# Mutating a minibinder against a Bradyrhizobium M10 family protein

The target is the M10 family metallopeptidase C-terminal domain-containing protein from an unclassified Bradyrhizobium.

Target sequence: MAAFNPPLGGQAAAEIHGDAGNDFIQASSLGSGAVSDKLFGDEGNDTIIGGSGADRIDGGVGNDILTGNGGADTFTFQMSQGGHDAITDFDVNDDVINLSGFGPNFDPLAHVHDTANGAVLDLGAAGDVTLQGVHAADLSHHDFVLS

Starting binder sequence: DNINTRIILEETFDGVNFTAIITMTVTAPNYSRTFIETVIEPSEKEFYRLVQEAIDKLMRLARKAKREQRAKELKAQQ

Backbone model:
């Protein structure tokens, strides 16, 4: 059975914003479909859980815990943000980290180091991101997009 | 602040119908309010429009509940 993936054209994605507060946002696809959603924690220390579709996840400001689950997910971190974020299930083969506002010459791999909790991407004033269960040596430039 | 929102969007397609259940719970130490919306639609085009409308409606209710709780907490501090 083929997965249900709406075409890129902007007509099918649900968009959820937690606004202020420490929020828990979960989007899941049950049954035979996979749905791509846009999930934004905004302010606060948020927990965001995507479904089986290719989701766009932006924790926002604060210390966020992000889970993509299945699909080719995009985790966005903006230069203006901050906080100590975690991605619990980053898939080096399928997922992408989008770094917005860091400029075209920023080299994410130069800022990754291993810890007991996984590889940590140090974003300076924009905070850091822990990729749980991931080793720095497993990351490549294909895992990052600069926008 | 201790006012948190839990937002759960559950989407399914069973080969005939698209279904979403949107559950939003606003909590504080001695406060809880839950808002639920269900959308069922056989056409994909109208389904996602109605899902976004339901999300917008429930977020307005959640923001109202957050404001009421914050006002109650402010008066308790006086």
């Amino acid at each position: 059975m083929a997965a249900f993936n709406p075409p890129l054209g902007g007509q099918a994605a649900a968009e959820i914003h937690g606004d202020a507060g420490n929020d828990f946002i979960q989007a899941s696809s049950l049954g035979s479909g996979a749905v791509s959603d846009k999930l934004f924690g905004d302010e606060g220390n948020d927990t965001i859980i995507g479904g089986s579709g290719a989701d766009r996840i932006d924790g926002g400001v604060g210390n966020d815990i992000l889970t993509g689950n299945g699909g080719a997910d995009t985790f966005t971190f903006q230069m203006s943000q901050g906080g100590h974020d975690a991605i619990t299930d980053f898939d080096v083969n399928d997922d992408v980290i989008n770094l917005s506002g860091f400029g075209p010459n920023f080299d994410p791999l130069a800022h990754v180091h291993d810890t007991a909790n996984g590889a940590v991407l140090d974003l300076g004033a924009a905070g850091d991101v822990t990729l749980q269960g991931v080793h720095a040596a497993d990351l490549s430039h294909h895992d990052f997009v600069l926008s | 602040d201790n006012i948190n929102t839990r937002i759960i969007l559950e989407e399914t397609f069973d080969g005939v119908n698209f279904t979403a259940i949107i559950t939003m719970t606003v909590t504080a130490p001695n406060y809880s309010r839950t808002f639920i919306e269900t959308v069922i639609e056989p056409s994909e085009k109208e389904f996602y429009r109605l899902v976004q409308e339901a999300i917008d409606k429930l977020m307005r209710l959640a923001r109202k509940a957050k404001r009421e709780q914050r006002a109650k907490e402010l008066k308790a501090q006086q």

All structures and binding outcomes described here are computed predictions, not measurements.

## Design 1: T12S, F18Y, Y48H

With T12S, F18Y and Y48H, predicted binding improves over the starting sequence. On the binder's helix, His48 keeps the tyrosine's contacts with target Ala12 and Val35, while Met59 gains one with target His17. Binder Ser12 largely releases target Leu30, and Tyr18 loses target Phe4. These mixed changes single out no cause. The design becomes the template, the sequence on which further mutations are made.

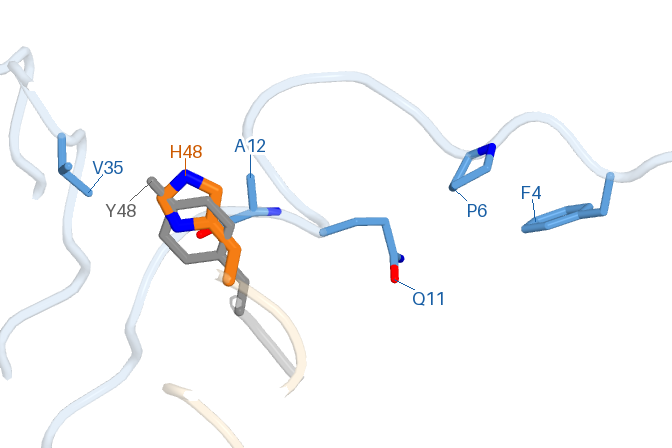
Y48H is shown with the old side chain gray, the new one orange, and target residues, including Ala12 and Val35, blue. The close-ups each come from a single predicted structure, whose polar contacts are dashed; the discussion ignores those that don't recur across predictions.

## Design 2: L9Q, Q52E, I55V

The modeled complex suggests that L9Q, Q52E and I55V loosen binding relative to the template. Binder Gln9 keeps its backbone pairing but trades packing against target Ile16 for a hydrogen bond to Asp37. Binder Glu52 loses the hydrogen bond to target Glu15, and the shorter Val55 only grazes target Ala14 and Ile16. Poorer coverage of this target strand may be responsible. The template stays.

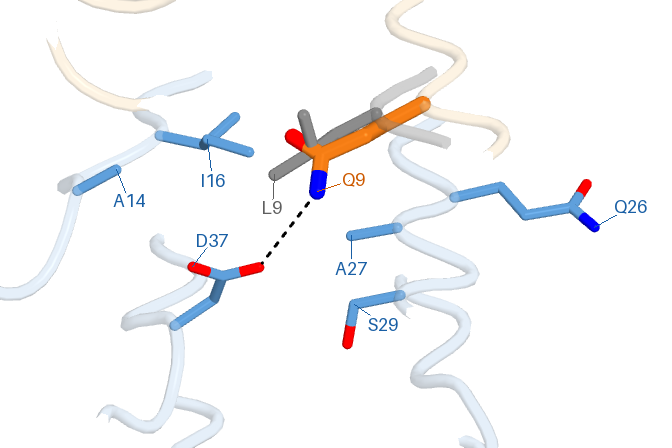
L9Q is shown with target Ile16, Ala27 and Asp37.

## Design 3: I3G, M59R, Q77K

The I3G, M59R, Q77K variant is predicted to bind more strongly than the template. Binder Arg59 lies against target His17, as methionine did, and its positive tip adds a salt bridge to Asp19, a plausible contribution. Binder position 3 remains peripheral and 77 has no stable contact, though neither can be excluded as a cause. All three mutations are carried forward.

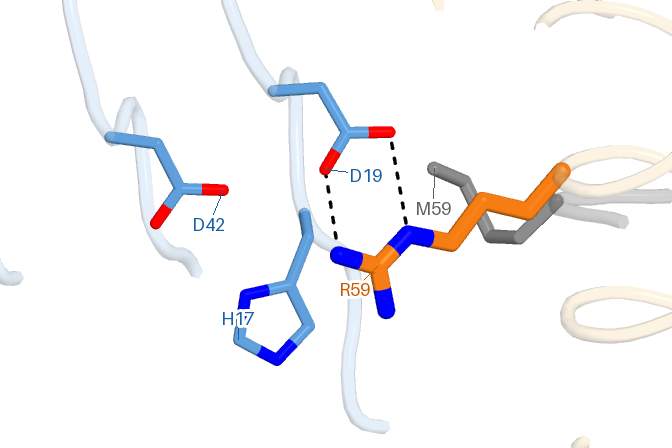
M59R is shown with target His17, Asp19 and Asp42.

## Design 4: R6Q, S12T, Q52E

The set R6Q, S12T and Q52E falls far below the template in predicted binding. Binder Gln6 still rests on target Phe24, Thr12 regains target Leu30, and Glu52 keeps the hydrogen bond to target Glu15 while its packing shifts to Ala14. Binder Lys66 loses its bond to target Ala20, but the contacts hardly explain so large a drop. Making the binder more negative may be costly against this acidic target. The template is unchanged.

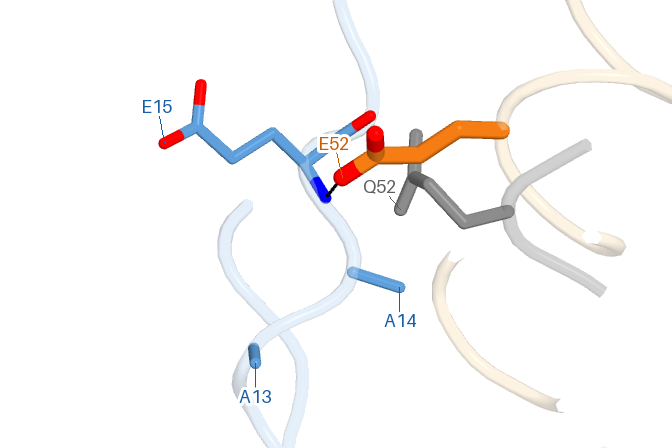
Q52E is shown with target Ala13, Ala14 and Glu15.

## Design 5: V16T, K45V, A76K

Under V16T, K45V and A76K, predicted binding is essentially preserved. None of these binder positions engages the target consistently before or after mutation, which fits the outcome. The mutations are not adopted.

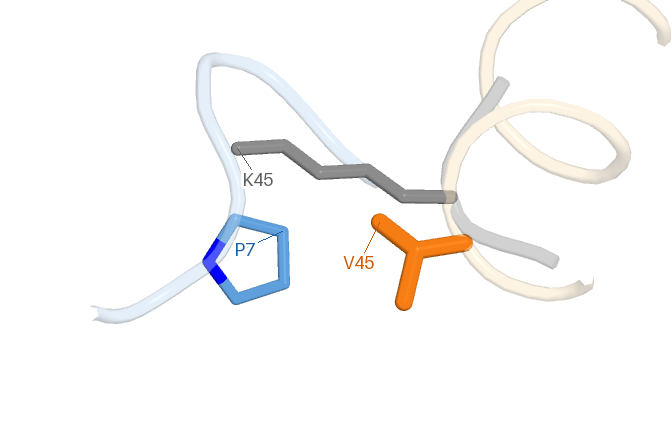
K45V is shown with target Pro7.

## Design 6: I7M, H48L, R63I

Modeling suggests that I7M, H48L and R63I greatly loosen binding. Binder Ile7 packs against both Ile16 and Ile25 of the target, whereas the unbranched Met7 holds only Ile16. Binder Leu48 loses target Ala12 and Val35, and the uncharged Ile63 cannot keep the salt bridge to target Asp19. Binder Ile8 and Leu9 also lose packing, so the first strand may be less well seated. The template stays.

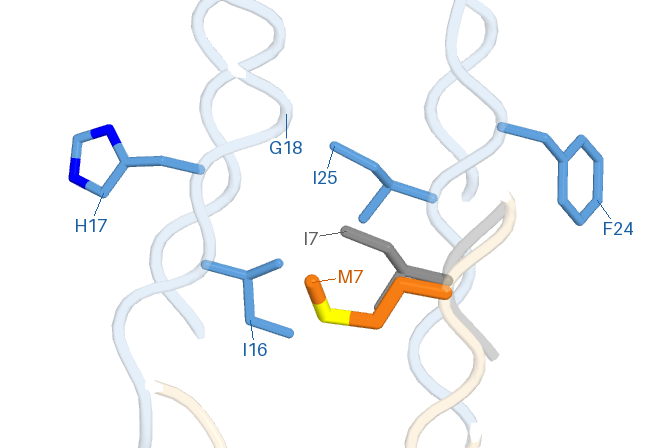
I7M is shown with target Ile16, Phe24 and Ile25.

## Design 7: F13L, V51I, K66H

The F13L, V51I, K66H variant has far weaker predicted binding than the template and is set aside. It cannot be placed reliably on the target, so its contacts are unknown. In the template, binder Phe13 and Val51 make only glancing contacts, while Lys66 hydrogen-bonds to the backbone of target Ala20. A shorter, mostly neutral histidine might replace lysine poorly.

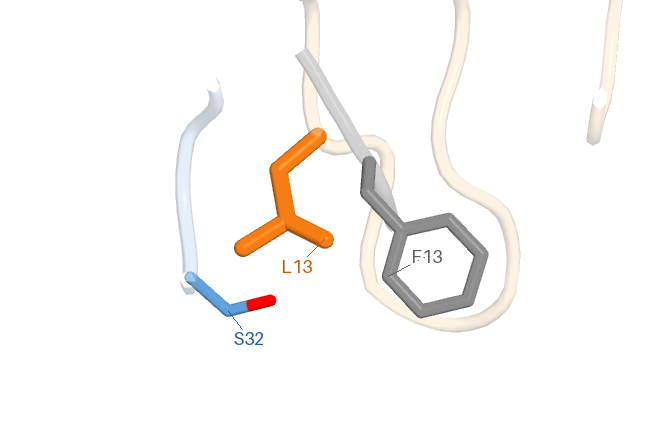
F13L is shown near target Ser32, with the variant laid onto the template's pose.

## Design 8: N4P, L9I, R63D

Together, N4P, L9I and R63D underperform the template by a wide predicted margin. Binder Pro4 loses asparagine's hydrogen bond to the backbone of target Asn22, while Ile9 retains leucine's contacts. Binder Asp63 gives up the salt bridge to target Asp19 and now carries the same charge as that former partner. The polar losses are the likelier causes, and the template is retained.

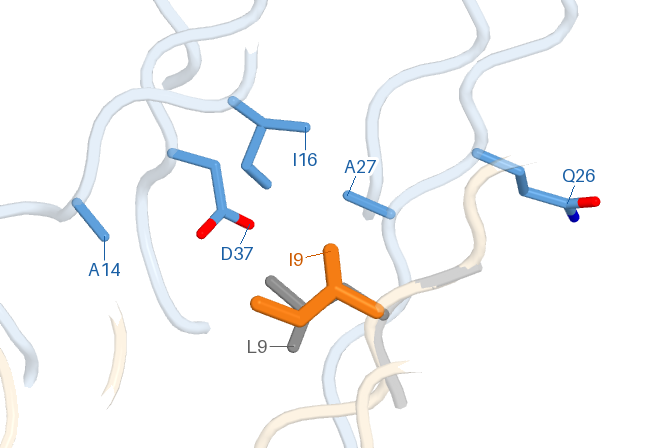
L9I is shown with target Ile16, Gln26 and Ala27.

## Design 9: R6Q, L9Y, K66E

With R6Q, L9Y and K66E, predicted binding is severely impaired, and no trustworthy arrangement of the complex emerges. Tyrosine may be too bulky where binder Leu9 meets target Ile16 and Ala27. The other mutations remove positive charges from side chains that contact target Phe24 and Ala20, close in sequence to Asp19 and Asp23. Either effect could contribute. The template stays.

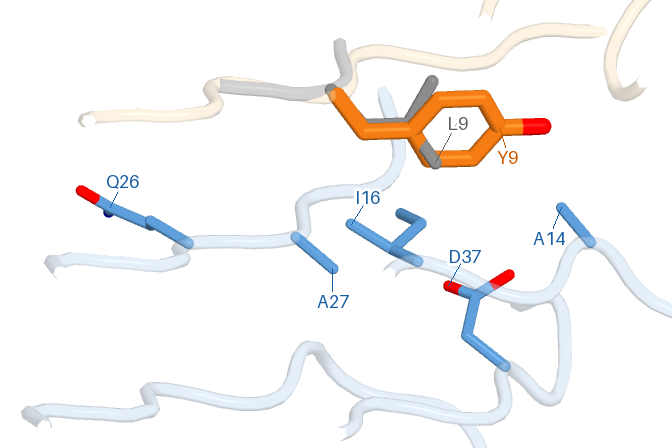
L9Y is shown with target Ile16, Ala27 and Asp37.

## Design 10: N2D, H48L, L50V

The modeled complex suggests that N2D, H48L and L50V leave binding about the same. Binder Leu48 keeps target Ala12 but loses Val35, and binder positions 2 and 50 make no lasting contact. Since leucine is tolerated at 48 here, I7M or R63I becomes the likelier source of the drop in design 6. The template is unchanged.

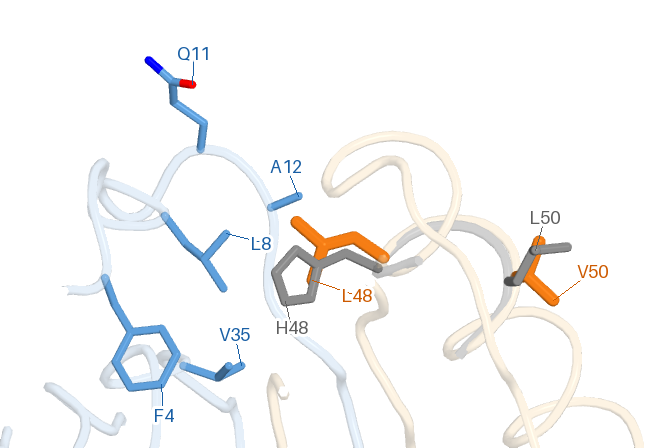
H48L and L50V are shown with target Gln11, Ala12 and Val35.

## Design 11: I7R, F13Y, Y18R

The I7R, F13Y, Y18R variant is expected to bind far more weakly than the template. The binder takes a different pose, in which none of the new residues holds a stable target contact. Charged arginine is probably a poor replacement for binder Ile7 against the nonpolar target Ile16 and Ile25. Binder Tyr18's contact with target Phe4, present in the current template, also disappears. The mutations are discarded.

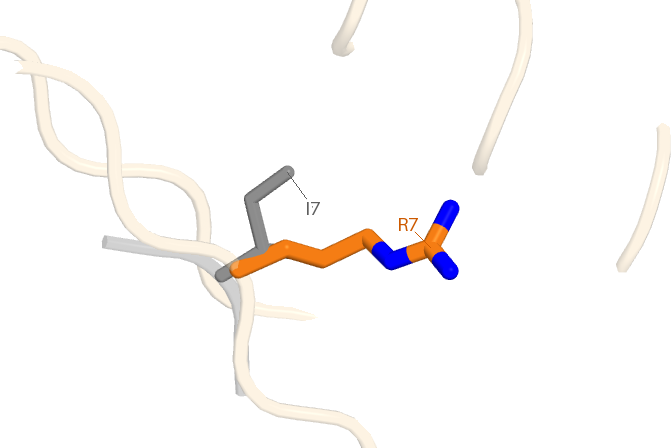
I7R is shown with the old binder laid onto the new pose and no target residue close enough to draw.

## Design 12: L9I, F13G, E44K

The set L9I, F13G and E44K ranks far behind the template in predicted binding. Binder Ile9 keeps its backbone pairing and target Ile16 but loses Ala27. Binder Gly13 gives up light contacts with target Leu30 and Ser32, and binder position 44 remains marginal. These changes seem small for the outcome, so flexible glycine may also destabilize the strand. The template stays.

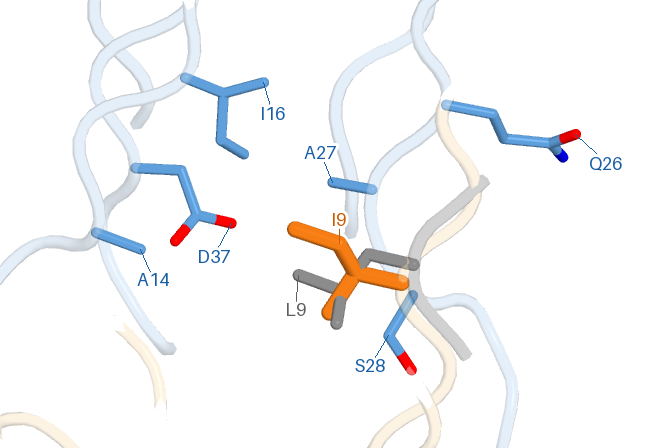
L9I is shown with target Ile16, Ala27 and Ser28.

## Design 13: L9M, E10K, R59F

Under L9M, E10K and R59F, computed binding is greatly impaired, and the binder's placement is too uncertain to read contacts from. Phenylalanine cannot reproduce binder Arg59's salt bridge to target Asp19, and methionine may fit target Ile16 and Ala27 less well than binder Leu9. The charge reversal at binder Glu10, which only brushes target Ser28, cannot be judged separately. The template is retained.

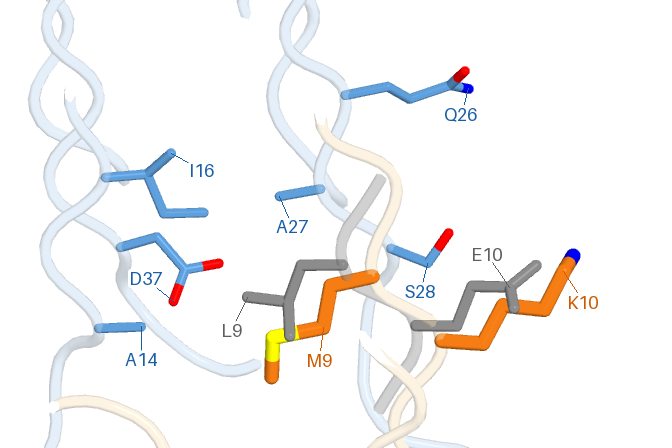
L9M and E10K are shown with target Ile16, Ala27 and Ser28, the variant laid onto the template's pose.

## Design 14: R6Y, I8S, E11F

Modeling suggests that R6Y, I8S and E11F loosen binding sharply. Binder Phe11 looks favorable, since it removes a negative charge near target Asp37, packs against Val35 and forms backbone hydrogen bonds with Ser28 and Leu30. However, the small binder Ser8 loses target Phe24, and Tyr6 keeps that contact without arginine's charge. These costs may outweigh any local gain. The template is unchanged.

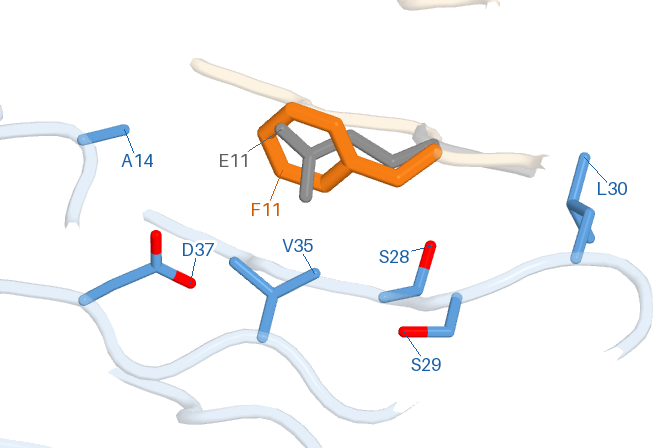
E11F is shown with target Ser28, Leu30, Val35 and Asp37.

## Design 15: V16T, I40T, E53K

The V16T, I40T, E53K variant has stronger predicted binding than the template. None of these binder positions has a persistent target contact before or after, so contacts do not explain the gain. V16T also appears in the neutral design 5, which tentatively points to the other two; E53K could improve long-range attraction to the acidic target. This design becomes the template.

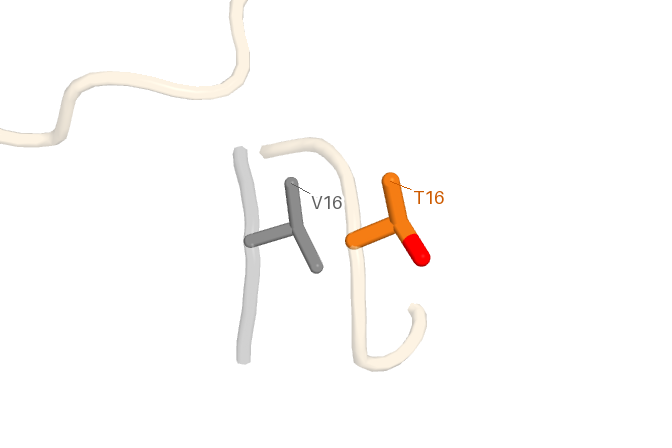
V16T is shown with no target residue close enough to draw.

## Design 16: N4Q, E10Q, E44S

Together, N4Q, E10Q and E44S fall far short of the new template in predicted binding. Binder Gln4 still lies against target Asn22 but loses the hydrogen bond to its backbone, perhaps because the extra methylene misplaces the amide. Binder positions 10 and 44 remain peripheral. Removing negative charge evidently does not guarantee a gain, and the template stays.

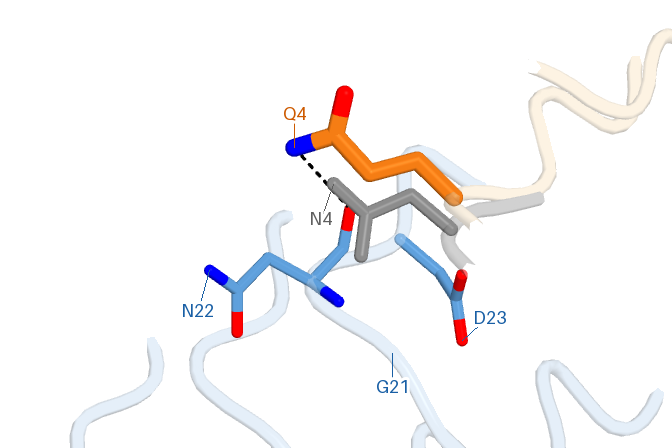
N4Q is shown with target Gly21, Asn22 and Asp23.

## Design 17: G3S, D14N, R59L

With G3S, D14N and R59L, predicted binding is strongly impaired. Binder Leu59 loses the salt bridge to target Asp19 and only skims His17. Binder Ser3, like glycine, lightly meets the target loop at Ala20 and Gly21, and binder position 14 remains unengaged. A hydrophobic leucine may suit its polar surroundings poorly, or the binder's loop may benefit from glycine's flexibility. The mutations are dropped.

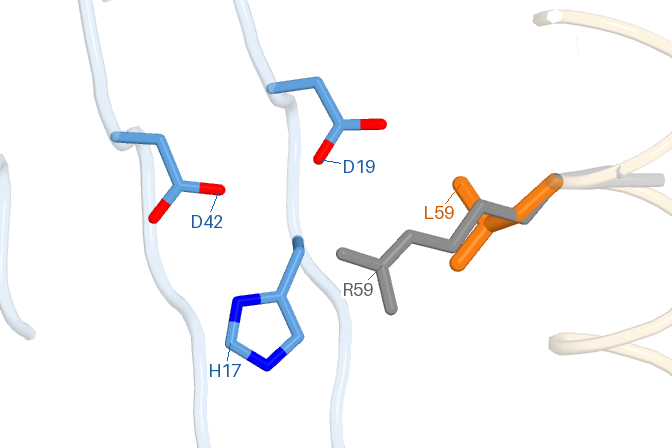
R59L is shown with target His17, Asp19 and Asp42.

## Design 18: G3D, E44P, R63Y

The modeled complex suggests that G3D, E44P and R63Y greatly loosen binding. Binder Tyr63 loses the salt bridge to target Asp19, and binder Asp3 brings a like charge near target Asp23. Binder Lys66 also loses its bond to target Ala20, and proline at 44 might disturb the helix. Poorer charge complementarity is a plausible explanation. The template is retained.

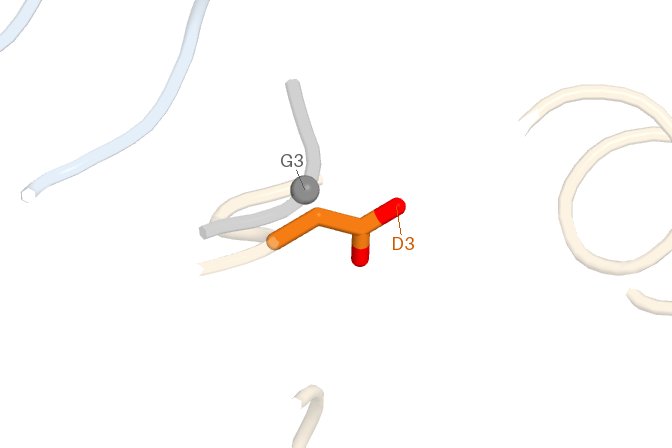
G3D is shown with no target residue near enough to draw.

## Design 19: D1N, I55S, R59S

The D1N, I55S, R59S variant is predicted to bind on par with the template. Binder position 1 remains marginal, Ser55 loses close packing with target Ile16, and Ser59 only grazes target His17 and Asp19. New packing by binder Leu9, Glu11 and Ser12 may compensate. The Arg59 salt bridge thus appears dispensable here, so its loss alone may not explain designs 13 and 17. The template stays.

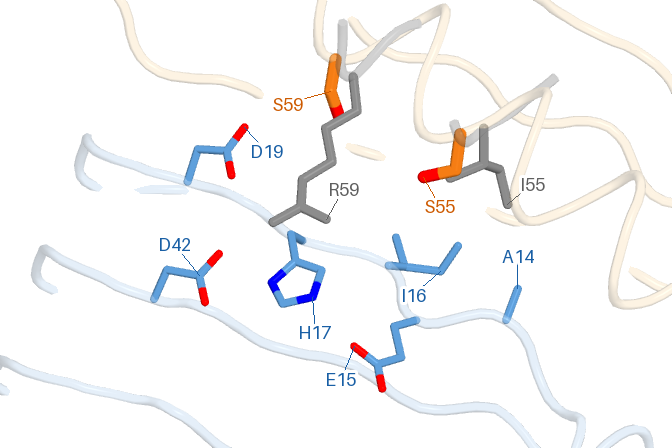
R59S and I55S are shown with target Ile16, His17 and Asp19.

## The resulting binder

Design 15 is the best overall, with far better predicted binding than the start and a confidently modeled interface. It carries I3G, T12S, V16T, F18Y, I40T, Y48H, E53K, M59R and Q77K.

Final sequence: DNGNTRIILEESFDGTNYTAIITMTVTAPNYSRTFIETVTEPSEKEFHRLVQKAIDKLRRLARKAKREQRAKELKAKQ

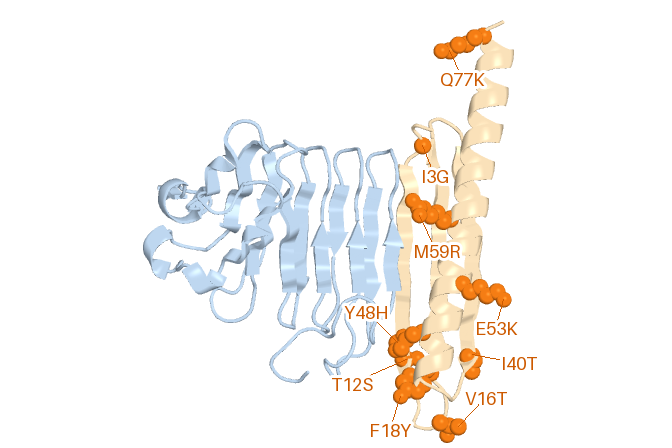
The final complex is shown with the target pale blue, the binder pale orange, and side chains that differ from the start as orange spheres.

## What this target wants from a binder

Because mutations always come in groups, preferences at single positions are inferences. The predictions favor a binder strand that pairs, through the backbones of residues 5, 7, 9 and 11, with target Phe24, Gln26 and Ser28. Aliphatic side chains reinforce this pairing: binder Ile7 and Leu9 cover target Ile16, Ile25 and Ala27, while binder Ile8 joins Arg6 against target Phe24. The short amide of binder Asn4 anchors the strand at target Asn22. Every design that alters position 4, 6, 7, 8 or 9 fares worse, even with conservative replacements.

On the helix, the predictions favor hydrogen-bond donors and positive charge: binder Gln52 at target Glu15, Arg63 at target Asp19, and Lys66 at target Ala20. Binder positions 48, 55 and 59 seem more forgiving, accepting leucine at 48 and serine at 55 and 59 in some combinations.

The predictions argue against reshaping or charging the strand's nonpolar contacts, replacing binder Phe13 or Arg63, putting a hydrophobic leucine or phenylalanine at 59, and introducing acidic side chains at binder positions 3, 52, 63 or 66.